# Side-chain swaps in a minibinder for 8-oxo-dGTP diphosphatase

The target is 8-oxo-dGTP diphosphatase from Fusobacteriaceae: MKKIIEVVGAILENPNGDIFCAMRPKDKTFPGMWEFPGGKIEEGEEPKRALEREIKEELNIDIRADKLFDEVQKEYEEFVIKLSTYNCTVLDFSEFKLIEHQEFKWMEKESLMTLDWVPTDIPTVEKLVKL

The starting design is a 94-residue helical minibinder: MWGSSRENRRRDFLLFLELLGEQYNREYIRKKRRGEEIDEEKLKILKERGIAAYGLVARFFGRSEEEAVREAEKLTLEELMKKLKEAKEELLKQ

Folding the sequences together gives this model.
């Protein structure tokens, strides 16, 4: 049986309704491609707690993971990827810092598809654009 | 968790290479076989991604990333995809 790798991602909106997008670092896979910030769920970790931890580690901000927005599962040769994205509330943005990503953008929903997204994020971007 | 981190990186590289292979098949191999028009801009982007992947995998195995990138930059897309398939097979043996 293939191992399931669980990944969480954050949909962060500003007051204008723009979506936070982050560019992956040059020294990681999919370098220079865009993603929703987040990461892998650790063993025994609840999804929302994993997301809040990852966002603090990556962006140095406090968020509350709210409602599940989208869940995508895709089977690959060695494993299955399960990506869960959550609508989030930004509790405190005052200490924001890009710690791992090389760039960020707040993007209007209508413009999201102009970014070069990591392929596994594309179904969620498409869903978000249709809202 | 060094062992978990290395295994996670191995899996990330396998996913990356599989998606590049799918793009290559969709944008070049299948279109060529069907006589459809090739989108050269998409192939250029695919090659750039393939070069990056080749360098990252070389570093994963303790080889010079810079030298691997220079090598890959001299290859045709077809030659590069063959090298990436070999790299994927090496990763699977881990």
């Amino acid at each position: 049986m293939k191992k399931i790798i669980e990944v969480v991602g954050a949909i962060l909106e500003n007051p204008n309704g723009d979506i936070f997008c982050a560019m992956r670092p040059k020294d990681k896979t999919f370098p220079g491609m865009w993603e929703f910030p987040g990461g892998k769920i650790e063993e025994g970790e609840e999804p929302k707690r994993a997301l809040e931890r990852e966002i603090k580690e990556e962006l140095n901000i406090d968020i509350r993971a709210d409602k599940l927005f989208d869940e995508v599962q895709k089977e690959y040769e060695e494993f299955v990827i399960k990506l869960s994205t959550y609508n989030c509330t930004v509790l405190d943005f005052s200490e924001f810092k890009l710690i791992e990503h090389q760039e960020f953008k707040w993007m209007e929903k209508e413009s999201l598809m102009t970014l070069d997204w990591v392929p596994t994020d594309i179904p969620t971007v498409e869903k978000l654009v249709k809202l | 968790m060094w062992g978990s981190s290395r295994e996670n990186r191995r899996r990330d590289f396998l996913l990356f290479l599989e998606l590049l292979g799918e793009q290559y098949n969709r944008e070049y191999i299948r279109k060529k076989r069907r006589g459809e028009e090739i989108d050269e801009e998409k192939l250029k982007i695919l090659k750039e991604r393939g070069i990056a992947a080749y360098g990252l995998v070389a570093r994963f195995f303790g080889r010079s990333e810079e030298e691997a990138v220079r090598e890959a930059e001299k290859l045709t897309l077809e030659e590069l995809m063959k090298k990436l398939k070999e790299a994927k097979e090496e990763l699977l043996k881990q």

The site on the target has a hydrophobic stretch made of strand residues I5 and I81 and loop residues F30, Y76 and F79. Around it lie polar and charged residues, including T29, K40, K74, E77, E78 and D116. The binder lays helix 1 across this surface, with further contacts from helices 2 and 4.

All structures and binding effects here come from a computer model, and none is measured. Each variant is compared with the parent sequence, meaning the best design up to that point.

## L to M at position 19

Methionine at this helix 1 position improves predicted binding. The leucine rests against target F30, Y76 and P119, and methionine keeps those partners while also reaching T120. Its longer, unbranched chain may follow the surface more easily. Next door, binder E18 gains contact with target E78, including a backbone hydrogen bond, though this brings like charges together. M19 is carried forward.

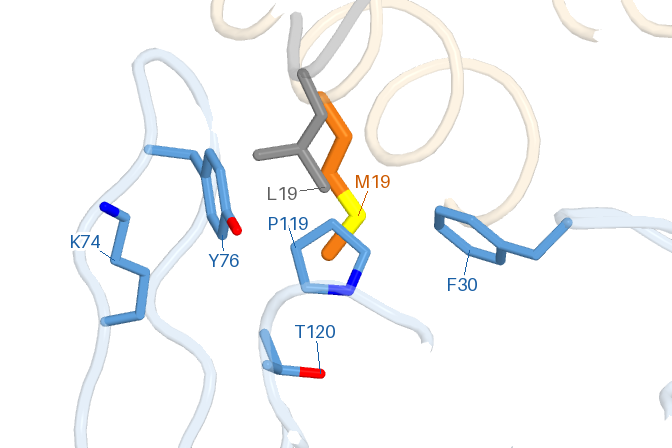
L to M at position 19, with the old side chain in gray, the new one in orange, and target F30, Y76, P119 and T120 in blue. The close-ups each come from a single predicted structure, whose polar contacts are dashed; the discussion ignores those that don't recur across predictions.

## E to K at position 18, E to L at 22, R to Y at 49

This variant ranks far lower. In the parent sequence, E18 hydrogen bonds to the backbone of target E77 and E78, E22 pairs with target K74, and R49 on helix 2 pairs with target D116. The model cannot place the variant reliably, so its contacts are unknown. Removing the charges behind those salt bridges is a plausible cause, but no single swap can be blamed.

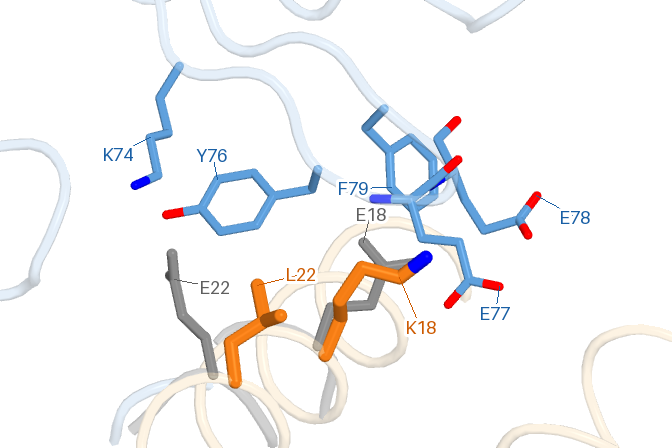
E to K at position 18 and E to L at 22, overlaid on the parent's pose near target K74, Y76, E77 and E78.

## L to M at position 15

Here methionine comes out far ahead in the prediction. From the middle of helix 1, the parent's leucine touches target Y76, F79 and I81, and methionine extends that set to F30. A flexible, sulfur-containing chain sits well against aromatic rings, which may explain the gain. Elsewhere, binder R10 forms a salt bridge with target E78, binder N8 and R11 meet target K40 and I5 respectively, and binder E18 lets go of target E77. M15 joins the parent sequence.

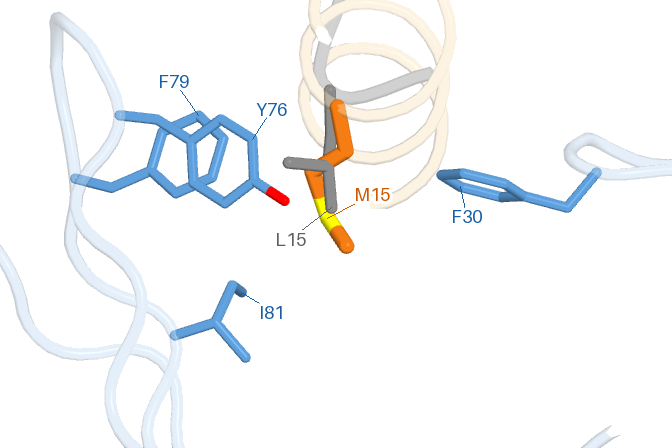
L to M at position 15, among target F30, Y76, F79 and I81.

## D to E at position 12

Lengthening this helix 1 acid makes the design rank higher. Aspartate forms a salt bridge with target K40, whereas glutamate pairs with target R24 and lies against T29, making a hydrogen bond to it. The charge is the same, so the benefit probably comes from reach. Binder M1 also picks up contacts with target P25, G38 and E58. E12 is kept.

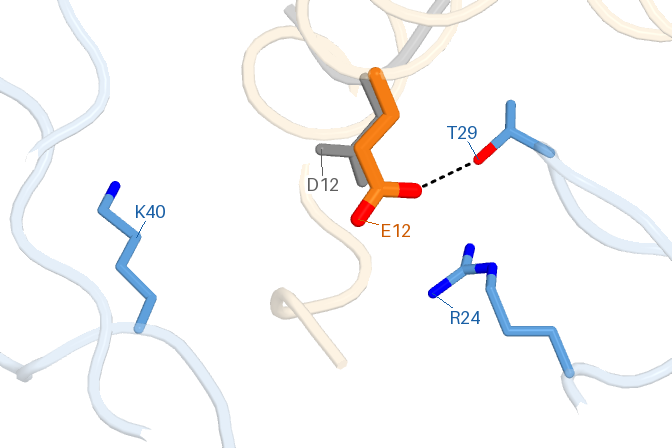
D to E at position 12, with target R24, T29 and K40.

## W to L at position 2

Predicted binding is improved with leucine in the binder's N-terminal loop. Tryptophan covers target I5, V7, K40 and I81, while leucine retains only I5 and I81. The smaller residue may let the loop settle differently: binder M1 leaves its previous partners to touch target F30 and form a backbone-to-backbone hydrogen bond with target K40. L2 is carried forward.

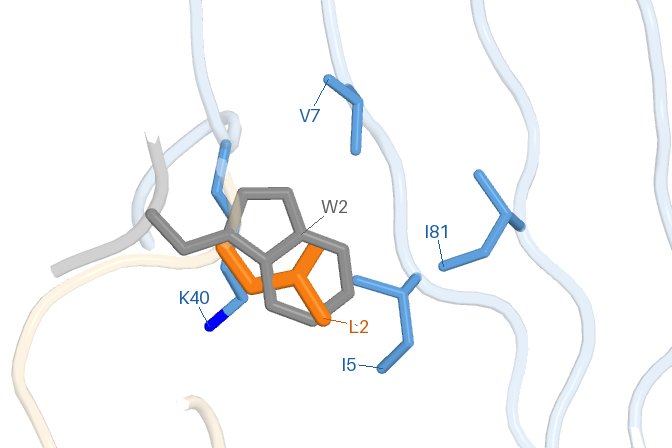
W to L at position 2, beside target I5, V7, K40 and I81.

## R to M at position 10, E to R at 22, L to I at 56

Together these swaps fall far behind in the prediction. The parent's R10 pairs with target E78, its E22 only grazes target K74, and its L56 on helix 2 leans on target D27. No dependable bound structure emerges for the variant. An arginine near target K74 could be repelled, but that remains a guess.

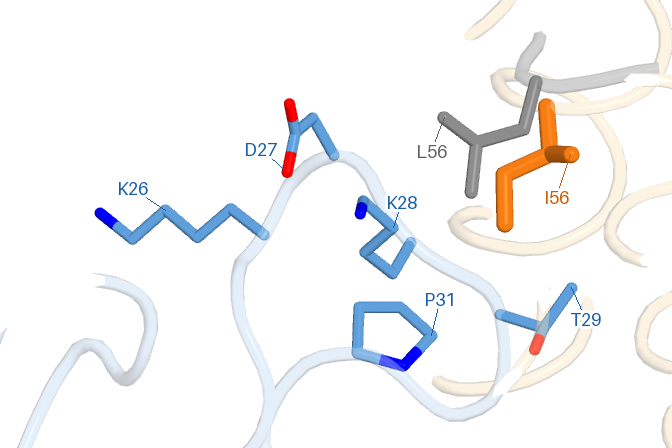
L to I at position 56, near target D27, K28, T29 and P31.

## L to D at position 2, R to D at 10, R to K at 11

Predicted binding is sharply reduced, and the binder's placement is again uncertain. In the parent sequence, L2 meets target I5 and I81, R10 pairs with target E78, and R11 lies along target I5 and F79. One new aspartate would face hydrophobic residues and the other an acid. Either could be costly, and the lysine's effect cannot be separated from theirs.

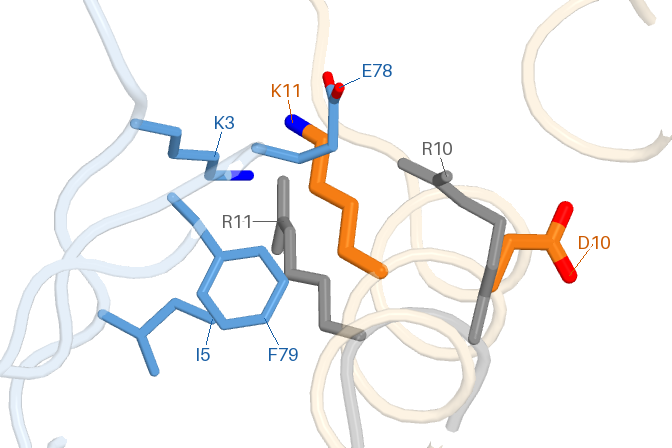
R to K at position 11 and R to D at 10, with target K3, I5, E78 and F79.

## R to V at position 11, F to L at 13, L to K at 92

This combination ranks higher. On helix 1, valine preserves arginine's packing against target I5 and F79 without holding a positive charge near target K3. Leucine touches target T29, as phenylalanine does. On helix 4, the parent's L92 sits against target E77 and E78, and lysine turns the E77 contact into a salt bridge.

Better charge matching at positions 11 and 92 is a reasonable reading, although the swaps arrive together. Binder N8 and E18 also gain hydrogen bonds, to target K40 and the E77 backbone respectively. All three swaps enter the parent sequence.

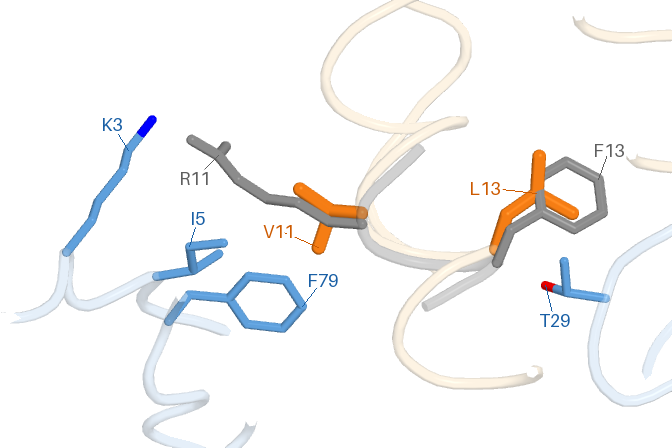
R to V at position 11 and F to L at 13, with target K3, I5, T29 and F79.

## M to F at position 1

With phenylalanine at the binder's tip, predicted binding is essentially unchanged. Contact with target F30 is lost, while packing against target R24 and the backbone hydrogen bond with K40 persist. That bond needs no particular side chain, which may explain the tolerance. The parent sequence keeps M1.

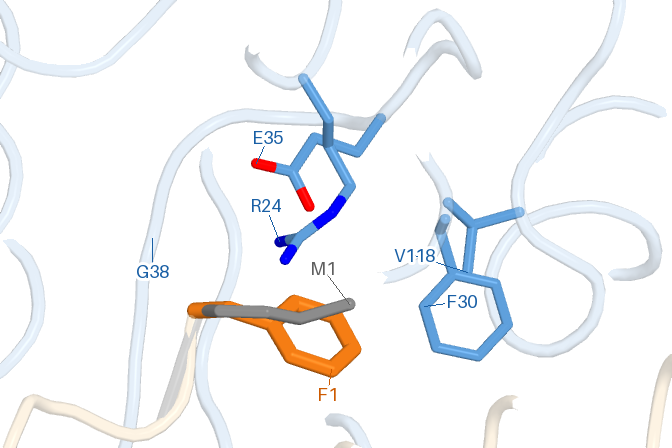
M to F at position 1, near target R24, F30, E35 and G38.

## R to S at position 10

The serine variant ranks about level with the parent sequence. Arginine reaches from helix 1 to form a salt bridge with target E78, and serine makes no lasting contact in its place. The bridge seems to add little, as is common for charge pairs exposed to water. R10 stays.

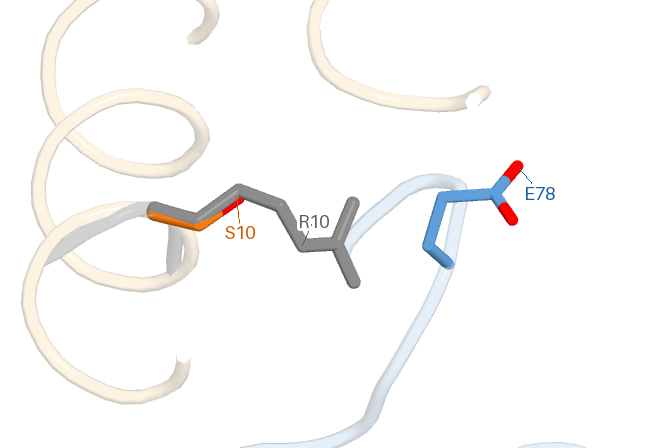
R to S at position 10, opposite target E78.

## E to R at position 12, L to V at 13, A to E at 52

These swaps rank far lower. Arginine gives up E12's salt bridge with target R24 and hydrogen bond to target T29, and valine only brushes T29 where leucine packs against it. On helix 2, glutamate makes fuller contact with target P31 than alanine does. Reversing the charge beside target R24 is the likeliest problem, though it is not tested alone.

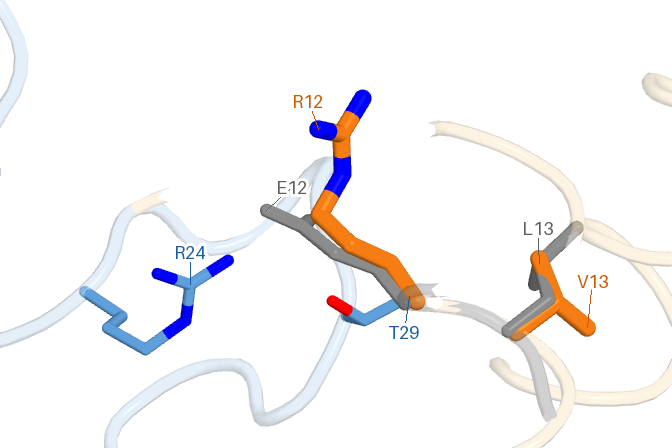
E to R at position 12 and L to V at 13, with target R24 and T29.

## K to N at position 92

Asparagine on helix 4 comes out behind in the prediction. Lysine pairs with target E77 and rests on E78, but the shorter, neutral side chain hardly reaches either. Binder E18 also loses its hold on target E77. This single swap suggests that a long, positive residue suits the target's acidic loop, and K92 is retained.

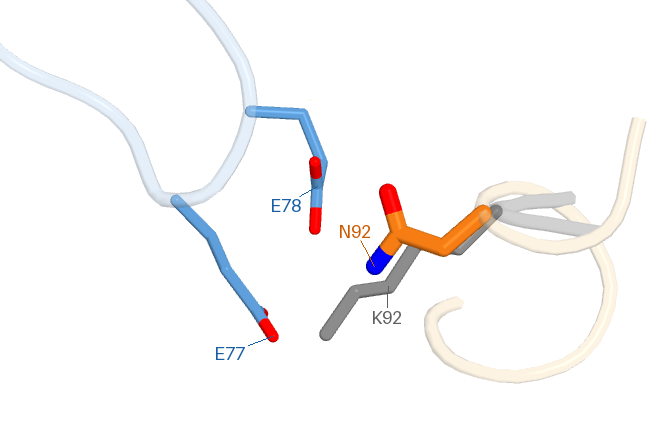
K to N at position 92, facing target E77 and E78.

## L to I at position 2, E to R at 18, R to P at 49

Predicted binding is greatly reduced. Position 2 goes from faint contact to none that persists. Arginine at 18 still touches target Y76, but hydrogen bonds to the backbone of target E75 instead of E77. Proline loses R49's packing on target M33 and salt bridge with D116, and it may also distort helix 2. Binder K88 loses its pairing with target E77 as well, so several causes are possible.

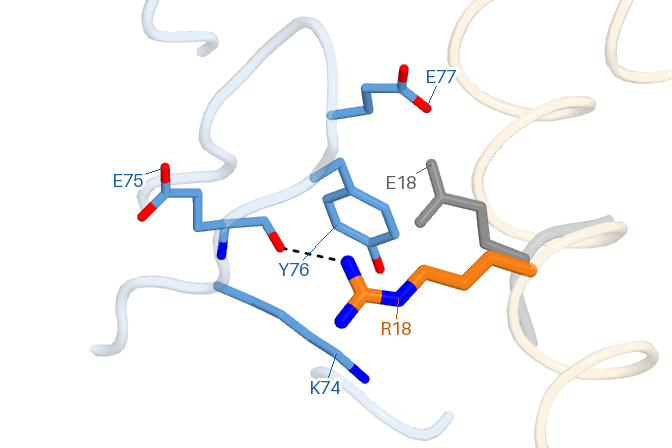
E to R at position 18, alongside target K74, E75, Y76 and E77.

## E to H at position 18

Histidine makes little difference to the ranking. It stays against target Y76 but lacks glutamate's hydrogen bond to the target E77 backbone. It also removes a negative charge near that acid, so the loss and the relief may roughly cancel. E18 remains in the parent sequence.

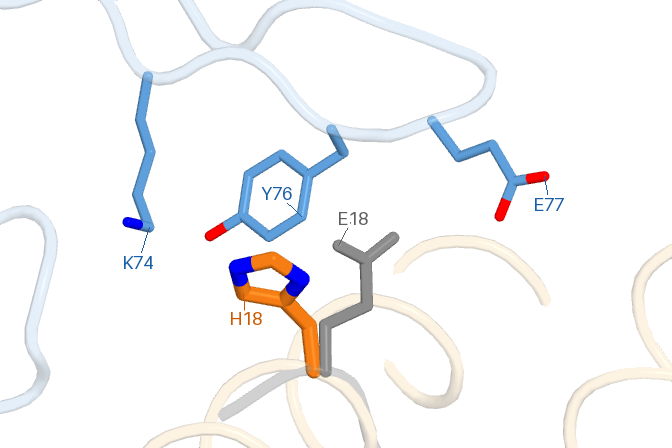
E to H at position 18, with target K74, Y76 and E77.

## V to I at position 11, F to M at 16, R to Y at 49

This variant lands far behind in the prediction. Isoleucine keeps valine's contacts with target I5 and F79, and methionine keeps phenylalanine's with target T29, F30 and P31. Tyrosine holds on to target M33 and adds P31, but replaces the salt bridge to D116 with a hydrogen bond. The missing charge at 49 or ring at 16 could matter, yet such similar contacts do not readily explain so large a drop.

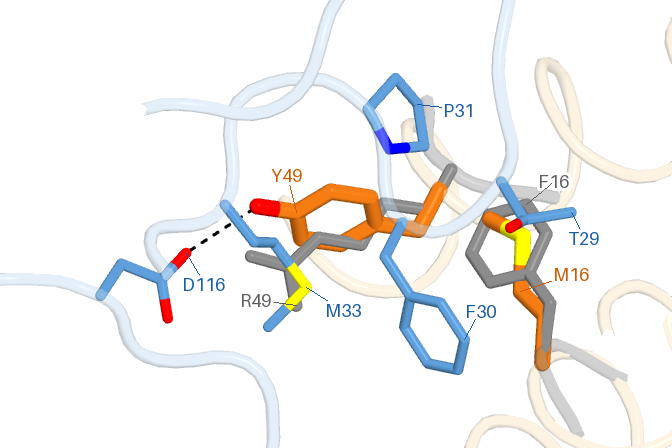
F to M at position 16 and R to Y at 49, with target T29, F30, P31, M33 and D116.

## V to M at position 11

Methionine leaves predicted binding about unchanged. Like valine, it lies against target I5 and F79, and its extra length finds no new partner. A small hydrophobic residue appears sufficient here, and V11 stays.

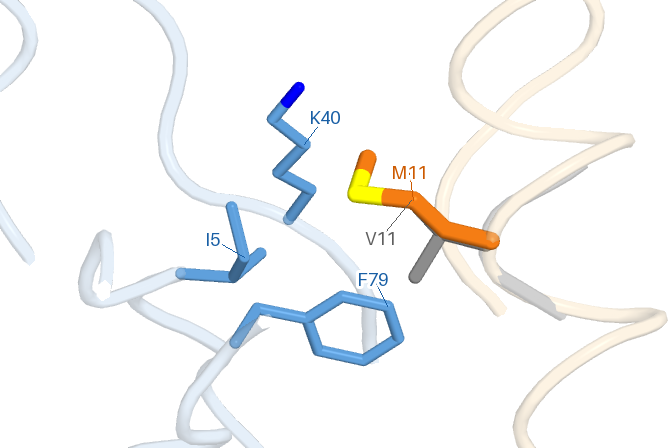
V to M at position 11, near target I5, K40 and F79.

## M to Y at position 19

The tyrosine variant roughly ties with the parent sequence. Methionine now sits against target F30, M33 and P119, and tyrosine meets the same residues, which suggests there is room for a ring. Binder M1 gains contacts with target P25, E100 and H101 without lifting the ranking. M19 is kept.

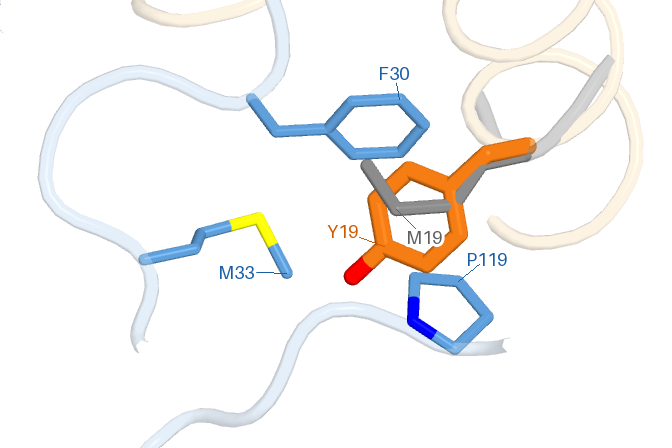
M to Y at position 19, against target F30, M33 and P119.

## The highest-ranked design

The best design overall ranks far above the start: MLGSSRENRRVELLMFLEMLGEQYNREYIRKKRRGEEIDEEKLKILKERGIAAYGLVARFFGRSEEEAVREAEKLTLEELMKKLKEAKEELKKQ

It carries W to L at position 2, R to V at 11, D to E at 12, F to L at 13, L to M at both 15 and 19, and L to K at 92. The model is confident in its predicted interface.

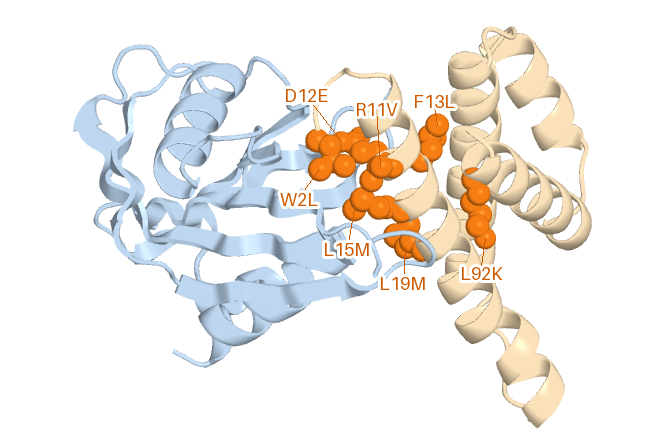
The final complex, with the target in pale blue, the binder in pale orange, and side chains that differ from the start as orange spheres.

## What this target wants from a binder

The predictions favor a hydrophobic face on helix 1, centered on methionine at position 15 against target F30, Y76, F79 and I81. This is the single swap with the largest predicted gain. Position 19 does well with methionine or tyrosine, and position 11 with valine or methionine, while binder L14 and F16 cover target F79 and the loop around F30. In the N-terminal loop, leucine is preferred to tryptophan at position 2.

Around that face, the model favors charges long enough to reach their partners: glutamate at 12 for target R24 and T29, and lysine at 92 for target E77. Arginine at 49, paired with target D116, looks worth keeping, since every variant that replaces it ranks far lower, though always with other swaps present. Positions 1, 10 and 18 each tolerate the one substitution tested alone.

The predictions argue against a short, neutral residue like asparagine at 92. Less directly, the combined swaps warn against a positive charge at 12, an acid facing target I5 and I81, proline within helix 2, and removing several polar contacts at once.